Researcher: The target is a bacterial thioesterase, one of a family of enzymes that cut thioester bonds; the stretch here may be a single domain. The binder is a minibinder of 65 residues. These are the two starting sequences.
Target: MAHEYRLTVRGYELDSFGHVNNAVYFNYCEQARWEILRTRDLFDYFLKNRLILVVAEARIRYAREAKVFDELAVHTDMAREAPYLVFDHTIKNRDTGEVVARGTIKTLLVDHDRIPHDIPDFFLG
Starting binder: SSSSEWREFQVEFPADDPSAYDRYAYEALSEFLSNFFPGQELETVIRFRFVGDRVIPTFRIRRLR

Here is the predicted structure of the unmutated complex.
Amino acid sequence: MAHEYRLTVRGYELDSFGHVNNAVYFNYCEQARWEILRTRDLFDYFLKNRLILVVAEARIRYAREAKVFDELAVHTDMAREAPYLVFDHTIKNRDTGEVVARGTIKTLLVDHDRIPHDIPDFFLG
Amino acid sequence: SSSSEWREFQVEFPADDPSAYDRYAYEALSEFLSNFFPGQELETVIRFRFVGDRVIPTFRIRRLR
């Protein structure tokens, strides 16, 4: 199921050339995942079951630069690729419609002993 | 003509806070990119490997041309 997280680029996210530091796009993706947890009420499930998502692999391809005050949207789709819960992120400039970056984040659902748990079907939809 | 070569590096963190080690990796990446790849179209892949009580992210970075 698709999700959209909207943000405005902040000044402290810039590198010395006045563009968003490429590492910051991972943080945008992380916040998009937090918004999914909140919007779909998954956070209570995590608290009740003492589970967290941990990142096993993170990939980002950068297509275009973003500047301070740019209006961005992170579009996110979730899929199961056992044992992973995979988040596909597309970051677009909302004013131009252009893709800024694309990311794929493979996560595992783990308990406090780092034992992986199955991804429940209701996470996906 | 040919694709840019992958550049690779690693760092190592304690694995005692599983909710924060990816953020530590992002901070290390930010510092590295600021020094070597500012403002460039890139592909970045981070794989996290656990060895005992340590987590070892491996970063692979290439320019997109």
What does the site look like?

Modeller: It combines a helix and a strand of the target. The helix offers Asn22, Ala23, Phe26, Asn27, Glu30, Arg33 and Trp34. The strands offer Ile52 to Ala56 and then Glu57 to Tyr62, where charged Glu57, Arg59 and Arg61 alternate with Ala58, Ile60 and Tyr62. Loop residues such as Phe17, His19 and Arg114 lie around them. In the starting design, the binder's helix 1 faces the target's helix, and its strand 2 pairs backbone to backbone with the target at Ala56, Ala58, Ile60 and Tyr62. All of this, structures and binding effects alike, comes from a structure prediction model and not from a laboratory test.

Researcher: The starting design is the current lead, then. The first candidate makes two changes in strand 2, Leu42Phe and Phe48Lys. How does it fare?

Modeller: Predicted binding is far weaker, and the lead stays. In the lead, Leu42 lies against the target's Tyr62, and Phe48 covers Val55 and Ala56. The model finds no placement for this candidate that it trusts, so the new contacts can't be read. A likely reason is the charge of lysine beside nonpolar Val55 and Ala56, though Leu42Phe may share the blame.

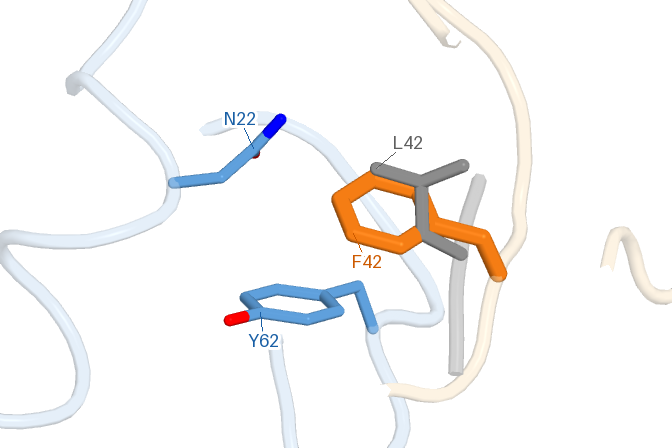
Leu42Phe, with the old side chain in gray, the new one in orange and the target's Asn22 and Tyr62 in blue. Here and below, any dashes link polar atoms that lie close in one sampled model; some don't hold up in repeat predictions, and the text doesn't count them.

Researcher: The next candidate returns to the lead and trims the same position, Leu42Ala, alongside Val45Gln in the same strand. What happens?

Modeller: It ranks lower than the lead, which stays. Ala42 keeps the backbone pairing with the target's Tyr62 but loses the side-chain contact there. Gln45 still touches Arg59 but no longer Glu57. Both changes take away nonpolar surface, which probably costs binding; the pair can't be split into separate shares.

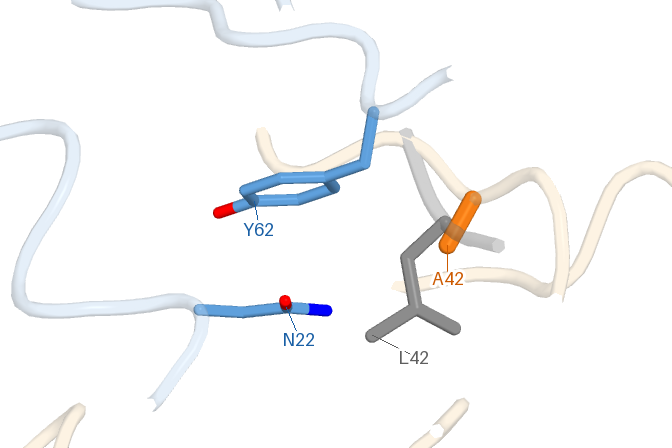
Leu42Ala beside the target's Asn22 and Tyr62.

Researcher: Now helix 1: Tyr26Arg, together with Leu64Phe in the loop near the end of the chain. Does a positive charge help at 26?

Modeller: This candidate is predicted to weaken binding, so neither change is kept. Tyr26 sits on the target's Phe26. Arg26 still does, and it adds a salt bridge with Glu30 and a hydrogen bond to Asn27, while coming close to the like-charged Arg33. Phe64 keeps Leu64's contact with Arg61. On contacts alone this looks like a gain, so they don't explain the drop.

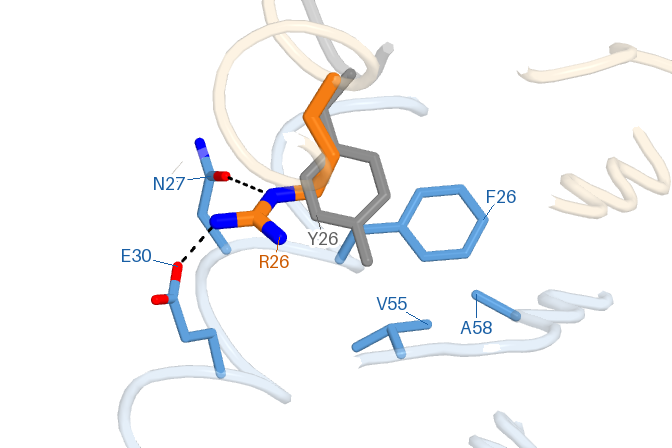
Tyr26Arg near the target's Phe26, Asn27, Glu30, Val55 and Ala58.

Researcher: Another candidate changes Ala15Val in a loop and Phe48Arg in strand 2. Where does it land?

Modeller: Computed binding goes down by a large margin, and the lead is unchanged. In the lead, the backbone of Ala15 hydrogen-bonds to the target's Arg114, and Phe48 covers Val55 and Ala56. Again no trustworthy placement emerges, so there are no new contacts to compare. As with lysine, a charged side chain at 48 probably suits that nonpolar patch badly, but Ala15Val isn't tested apart from it.

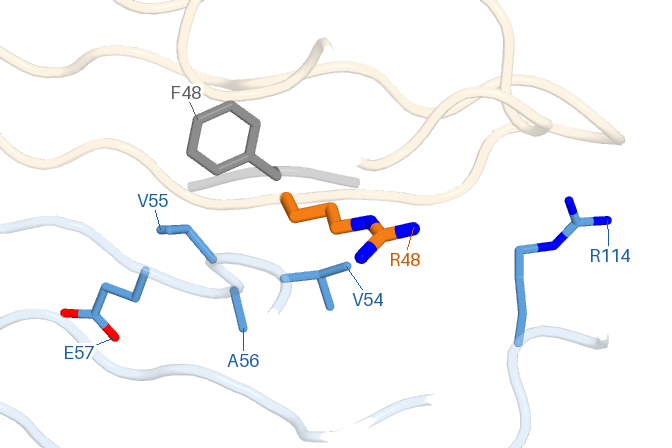
Phe48Arg facing the target's Val54, Val55, Ala56, Glu57 and Arg114.

Researcher: Next come two methionines, Glu41Met in the loop before strand 2 and Val45Met within it. Better or worse?

Modeller: It ranks worse, and the lead stays. Met41 reaches more of the target than Glu41 did, touching Tyr62 and Arg64 as well as Ala63. Met45, however, keeps Arg59 and loses Glu57, and the binder's Arg47 also loses its side-chain packing against Glu57. The thinner contact around Glu57 may outweigh the gain at 41.

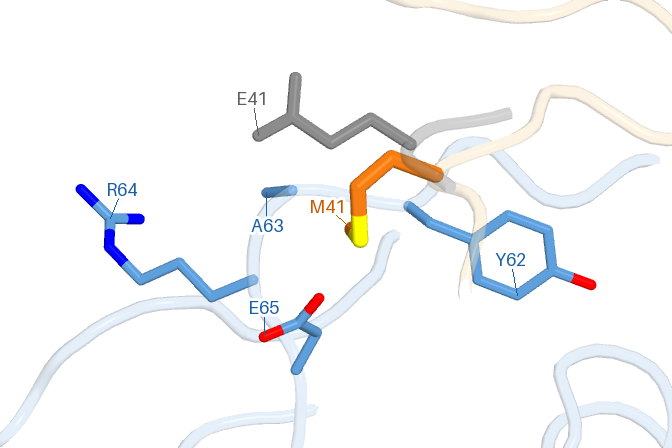
Glu41Met beside the target's Tyr62, Ala63, Arg64 and Glu65.

Researcher: Back in helix 1, one candidate has Leu29Phe next to Ser30Gly. Is there room for the ring?

Modeller: Apparently not: predicted binding is weaker, and both changes are dropped. Leu29 nestles against the target's Ala23 and Phe26, whereas Phe29 holds no lasting contact. Ser30 gives up its hydrogen bond to Asn21, and Gly30 only grazes the helix there. The larger ring probably doesn't fit where leucine did, though the lost serine may matter too.

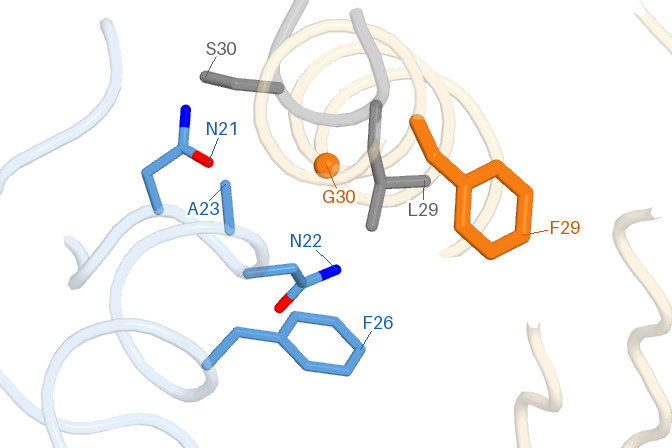
Leu29Phe and Ser30Gly by the target's Asn21, Asn22, Ala23 and Phe26.

Researcher: The next candidate pairs Asn35Asp, in the loop after helix 1, with Thr44Val in strand 2. What do the predictions say?

Modeller: It ranks higher and becomes the current lead, carrying both changes forward. Residue 35 has no steady contact with the target before or after. At 44 the backbone pairing with Ile60 holds, while the side chain moves from Phe26 to Ile60 and Tyr62. Exchanging a polar side chain for a nonpolar one in this greasy spot is a plausible reason, but Asn35Asp isn't ruled out.

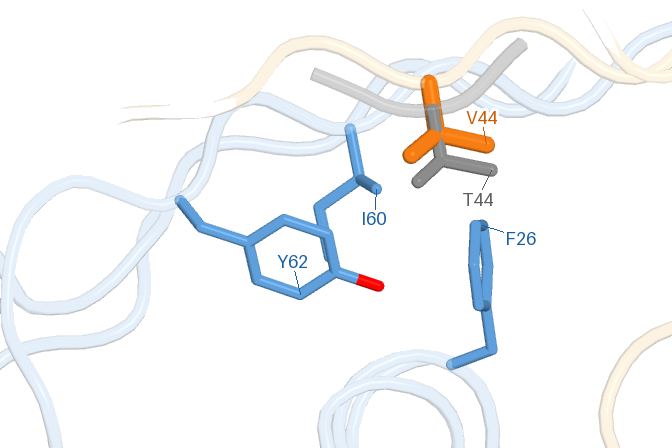
Thr44Val among the target's Phe26, Ile60 and Tyr62.

Researcher: On that new lead, Glu41Ala and Phe48Tyr come together. Tyrosine is nearly phenylalanine, so does it pass?

Modeller: Computed binding goes down, and the lead holds. Tyr48 keeps every listed contact of Phe48: the side chain against Val55 and Ala56, and the backbone pairing with Ala56. Ala41 exchanges Glu41's contact with Ala63 for a faint one with Tyr62. The added hydroxyl may sit poorly in a nonpolar patch, but the contacts don't settle which change is responsible.

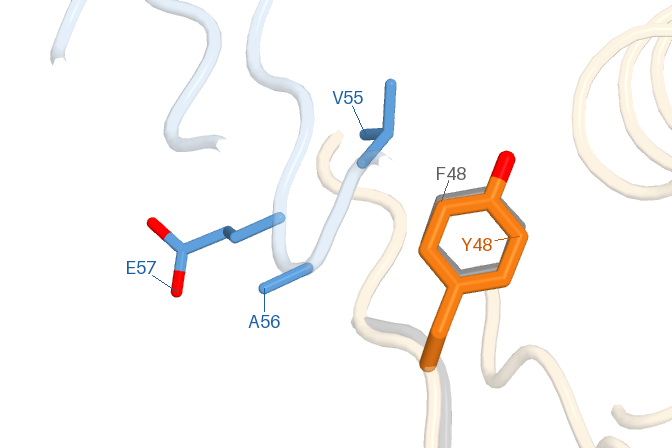
Phe48Tyr over the target's Val55, Ala56 and Glu57.

Researcher: What about Phe48Val, combined with Arg23Tyr in helix 1?

Modeller: Predicted binding is much weaker, so the lead stays. Val48 still covers Val55 and Ala56 and keeps its backbone pairing. Arg23, by contrast, forms a salt bridge with the target's Glu30, and Tyr23 has no steady contact at all. Losing that charge pair is a likely cause, with valine's smaller size a possible second one.

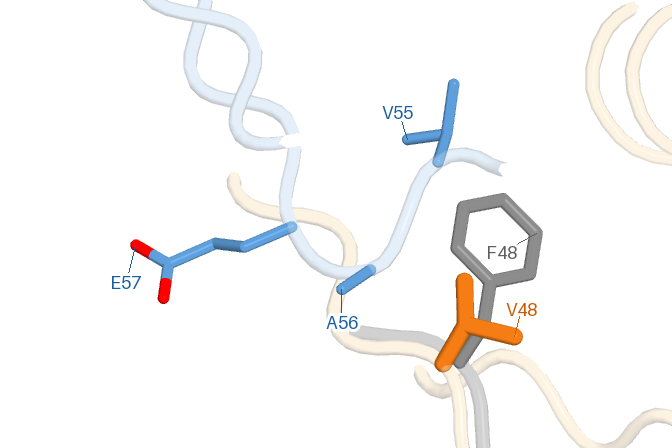
Phe48Val over the target's Val55, Ala56 and Glu57.

Researcher: Position 23 comes up again as Arg23Val, this time with Phe50Lys at the far end of strand 2. The result?

Modeller: This candidate falls far below the lead, which is kept. Val23 can't pair with Glu30 and touches nothing steadily. Phe50 rests on the target's Arg114, which Lys50 hardly meets. Nearby, Ala15, Pro18 and Tyr21 lose contacts too. Two charge effects probably add up: a salt bridge gone at 23, and a positive lysine placed near a positive arginine.

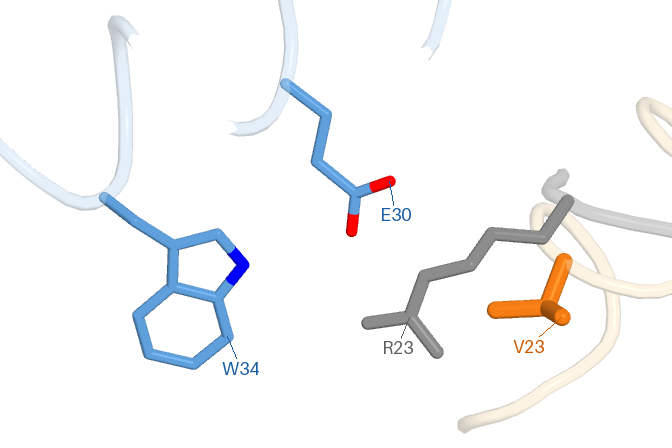
Arg23Val near the target's Glu30 and Trp34.

Researcher: Now Ser19Leu, in the loop before helix 1, and Asp22Glu, near the start of that helix. Does this pair do anything?

Modeller: Yes, it ranks better and becomes the current lead, with both changes carried forward. Ser19 has no steady contact, while Leu19 lies against the target's Trp34. Asp22 touches Val55 and sits close to the like-charged Glu30. Glu22 keeps both features and adds a salt bridge with Arg33. The longer acid probably reaches Arg33 where the shorter one doesn't, but the two gains can't be told apart.

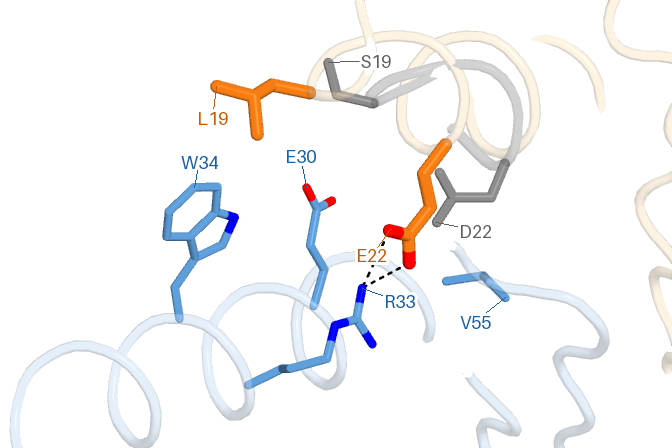
Ser19Leu and Asp22Glu with the target's Glu30, Arg33, Trp34 and Val55.

Researcher: With those in place, helix 1 gets Leu29Ile and Leu33Tyr. How does that go?

Modeller: It is predicted to weaken binding severely, and neither change is kept. Ile29 stays on Phe26 but leaves Ala23. Leu33 rests on Asn22 and Ala23, and Tyr33 makes no steady contact. The bulkier, more polar tyrosine probably suits that spot poorly, though the effect of isoleucine at 29 isn't isolated.

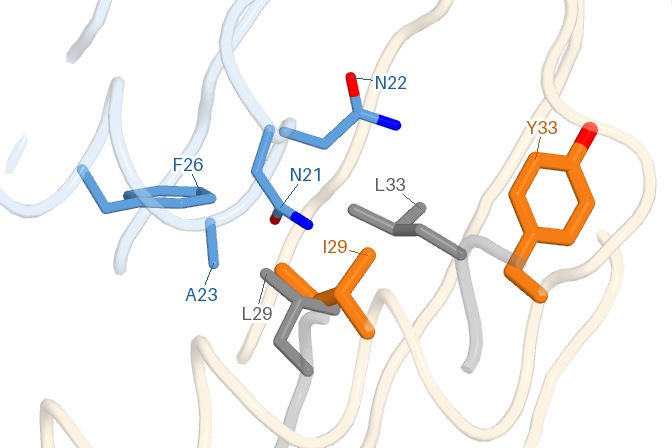
Leu29Ile and Leu33Tyr along the target's Asn21, Asn22, Ala23 and Phe26.

Researcher: Strand 2 again, with Leu42Gln and Arg47Met. One side chain turns polar and the other loses its charge. Does that balance out?

Modeller: It doesn't; the candidate ranks lower and the lead stays. Gln42 gains a hydrogen bond to the target's Asn22 and keeps the backbone pairing with Tyr62, but loses the packing there. Arg47 has a salt bridge with Glu57, and Met47 makes only faint contact with Ala56 and Glu57. The lost charge pair and the lost nonpolar contact are both reasonable suspects.

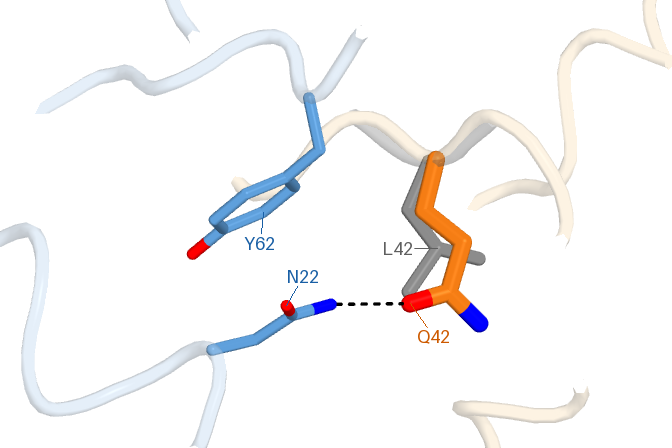
Leu42Gln beside the target's Asn22 and Tyr62.

Researcher: Valine at 44 came in with an earlier change. What if it grows, as Val44Phe, together with Leu29Pro in the helix?

Modeller: Computed binding drops sharply, and valine stays. Phe44 still meets Phe26 and keeps the backbone pairing with Ile60, trading side-chain contact with Tyr62 for Ile60. Pro29 loses both Ala23 and Phe26, and Leu19 comes off Trp34. The gap at 29 is the clearer loss, so this says little about phenylalanine at 44.

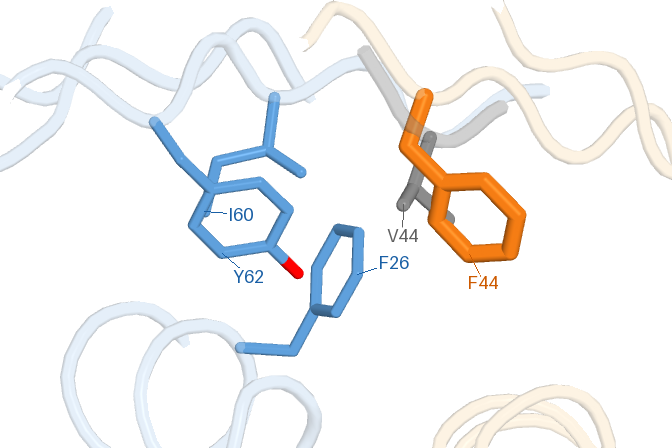
Val44Phe among the target's Phe26, Ile60 and Tyr62.

Researcher: Next, Glu22Asp, which restores the original residue, beside Arg23Pro. Your guess would be?

Modeller: The predictions put it far below the lead, which remains. Asp22 has no steady contact, so the salt bridge with Arg33 is gone. Pro23 touches Phe26 but can't form Arg23's salt bridge with Glu30. Leu19 and Tyr21 lose their contacts as well. Losing two charge pairs at once is a likely reason.

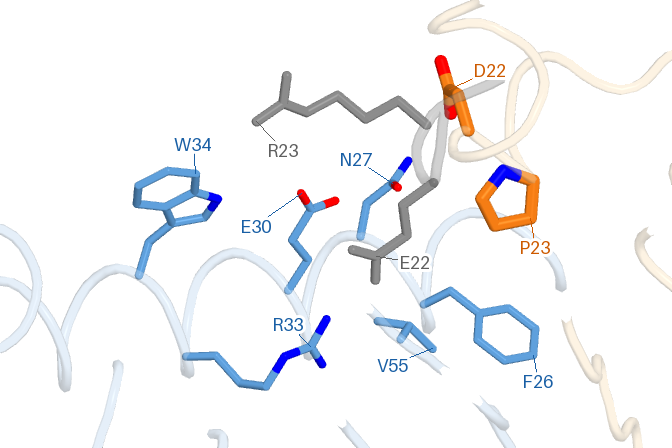
Glu22Asp and Arg23Pro near the target's Phe26, Asn27, Glu30, Arg33, Trp34 and Val55.

Researcher: A candidate with Glu41Arg and Leu42Ile reverses a charge and reshapes a nonpolar side chain. Any effect?

Modeller: Essentially none: predicted binding is about level, so the lead is retained without these changes. Arg41, like Glu41, only brushes Tyr62 and Ala63. Ile42 keeps both the backbone pairing and the side-chain contact with Tyr62. Isoleucine is as nonpolar as leucine and about the same size, which fits the flat result.

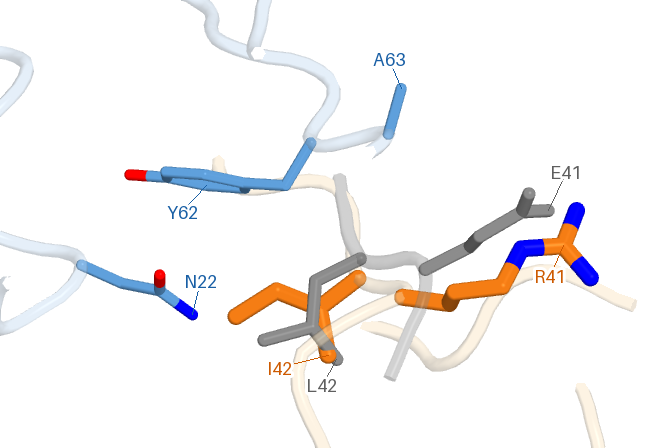
Glu41Arg and Leu42Ile near the target's Asn22, Tyr62 and Ala63.

Researcher: Then Glu22Lys, another charge reversal, with Leu29Met. Does the helix tolerate that?

Modeller: It seems to, as this candidate ranks about even with the lead, which is kept. Lys22 gives up the salt bridge with Arg33 but forms one with Glu30. Met29 holds Ala23 and Phe26 and adds Asn22, while Leu19 loses Trp34. One charge pair replaces another, which may be why little changes overall.

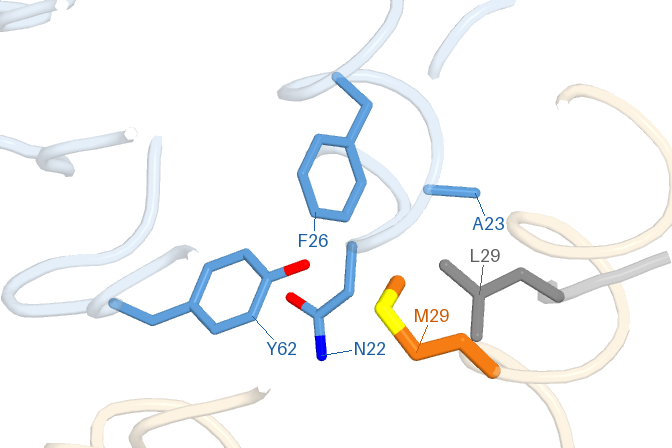
Leu29Met by the target's Asn22, Ala23, Phe26 and Tyr62.

Researcher: At the end of strand 2, the changes are Phe50Thr and Gly52Ala. What do they do?

Modeller: They rank the candidate below the lead, so both are dropped. Phe50 lies against Val54 and Arg114, and the backbone of Gly52 hydrogen-bonds to Arg114. Neither Thr50 nor Ala52 keeps a steady contact. Threonine is smaller and more polar than phenylalanine, a probable part of the loss.

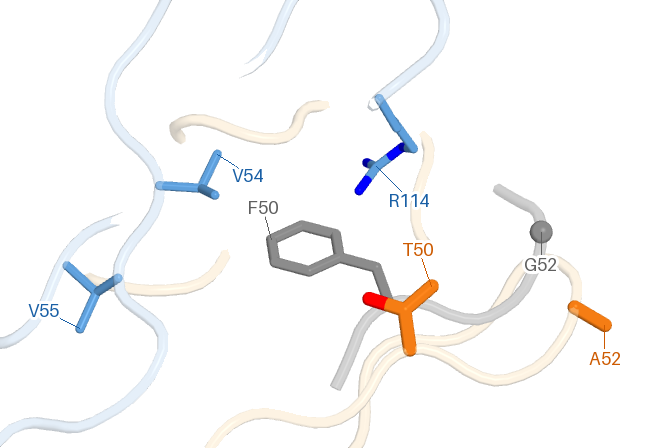
Phe50Thr and Gly52Ala near the target's Val54, Val55 and Arg114.

Researcher: And two mild exchanges in mid-strand, Val45Leu and Ile46Val?

Modeller: Predicted binding is weaker here too, and the lead stands. Leu45 still touches Glu57 and Arg59, and Val46 still rests on Phe26 and pairs with Ala58 through its backbone. With every listed contact intact, the contacts don't explain the result.

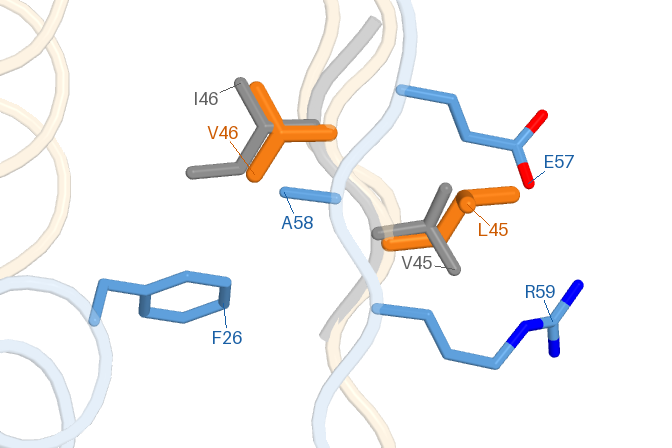
Val45Leu and Ile46Val over the target's Phe26, Glu57, Ala58 and Arg59.

Researcher: That was the last candidate. Which design comes out on top?

Modeller: The lead that carries Ser19Leu, Asp22Glu, Asn35Asp and Thr44Val. It ranks better than the starting design, and the model is confident in its predicted interface. Whether it binds in reality is unknown.
Final binder: SSSSEWREFQVEFPADDPLAYERYAYEALSEFLSDFFPGQELEVVIRFRFVGDRVIPTFRIRRLR

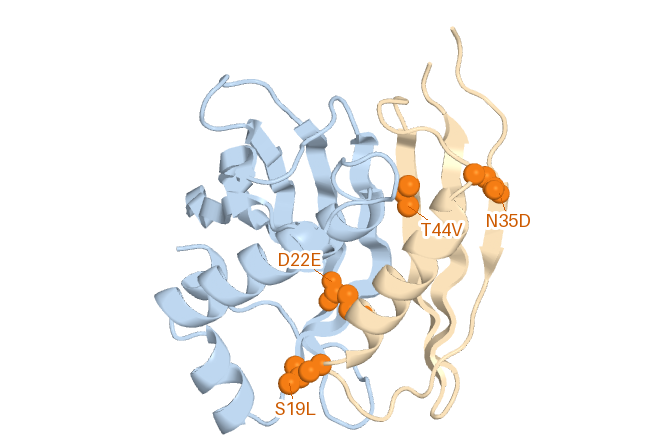
The whole final complex, target in pale blue and binder in pale orange, with the side chains that differ from the start as orange spheres.

Researcher: So what does this target want from a binder?

Modeller: The predictions favor a nonpolar strand 2 facing the target's Phe26, Val55, Ala56, Ile60 and Tyr62. Position 42 wants leucine or isoleucine; alanine and glutamine come with losses. Position 44 does well with valine. Phenylalanine is the best choice seen at 48, and lysine or arginine there accompanies the collapse of the predicted pose. Phenylalanine also serves best at 50, while 45 and 46 do best left as valine and isoleucine.

On helix 1, position 29 wants leucine or methionine against Ala23 and Phe26, not phenylalanine or proline. Arg23 looks important for its salt bridge with Glu30: tyrosine, valine and proline all lose it, each in a far weaker candidate. Arg47 probably plays a similar part with Glu57. At 22, a side chain long enough to form a salt bridge seems useful, whether glutamate to Arg33 or lysine to Glu30. Leucine at 19 can add contact with Trp34.

What to avoid, then, is charge on the nonpolar patch, loss of the charge pairs around it, and oversized rings against the target's helix. Nearly all of this rests on changes made in pairs, so each single-position lesson is an inference, and contacts alone don't always foretell the ranking.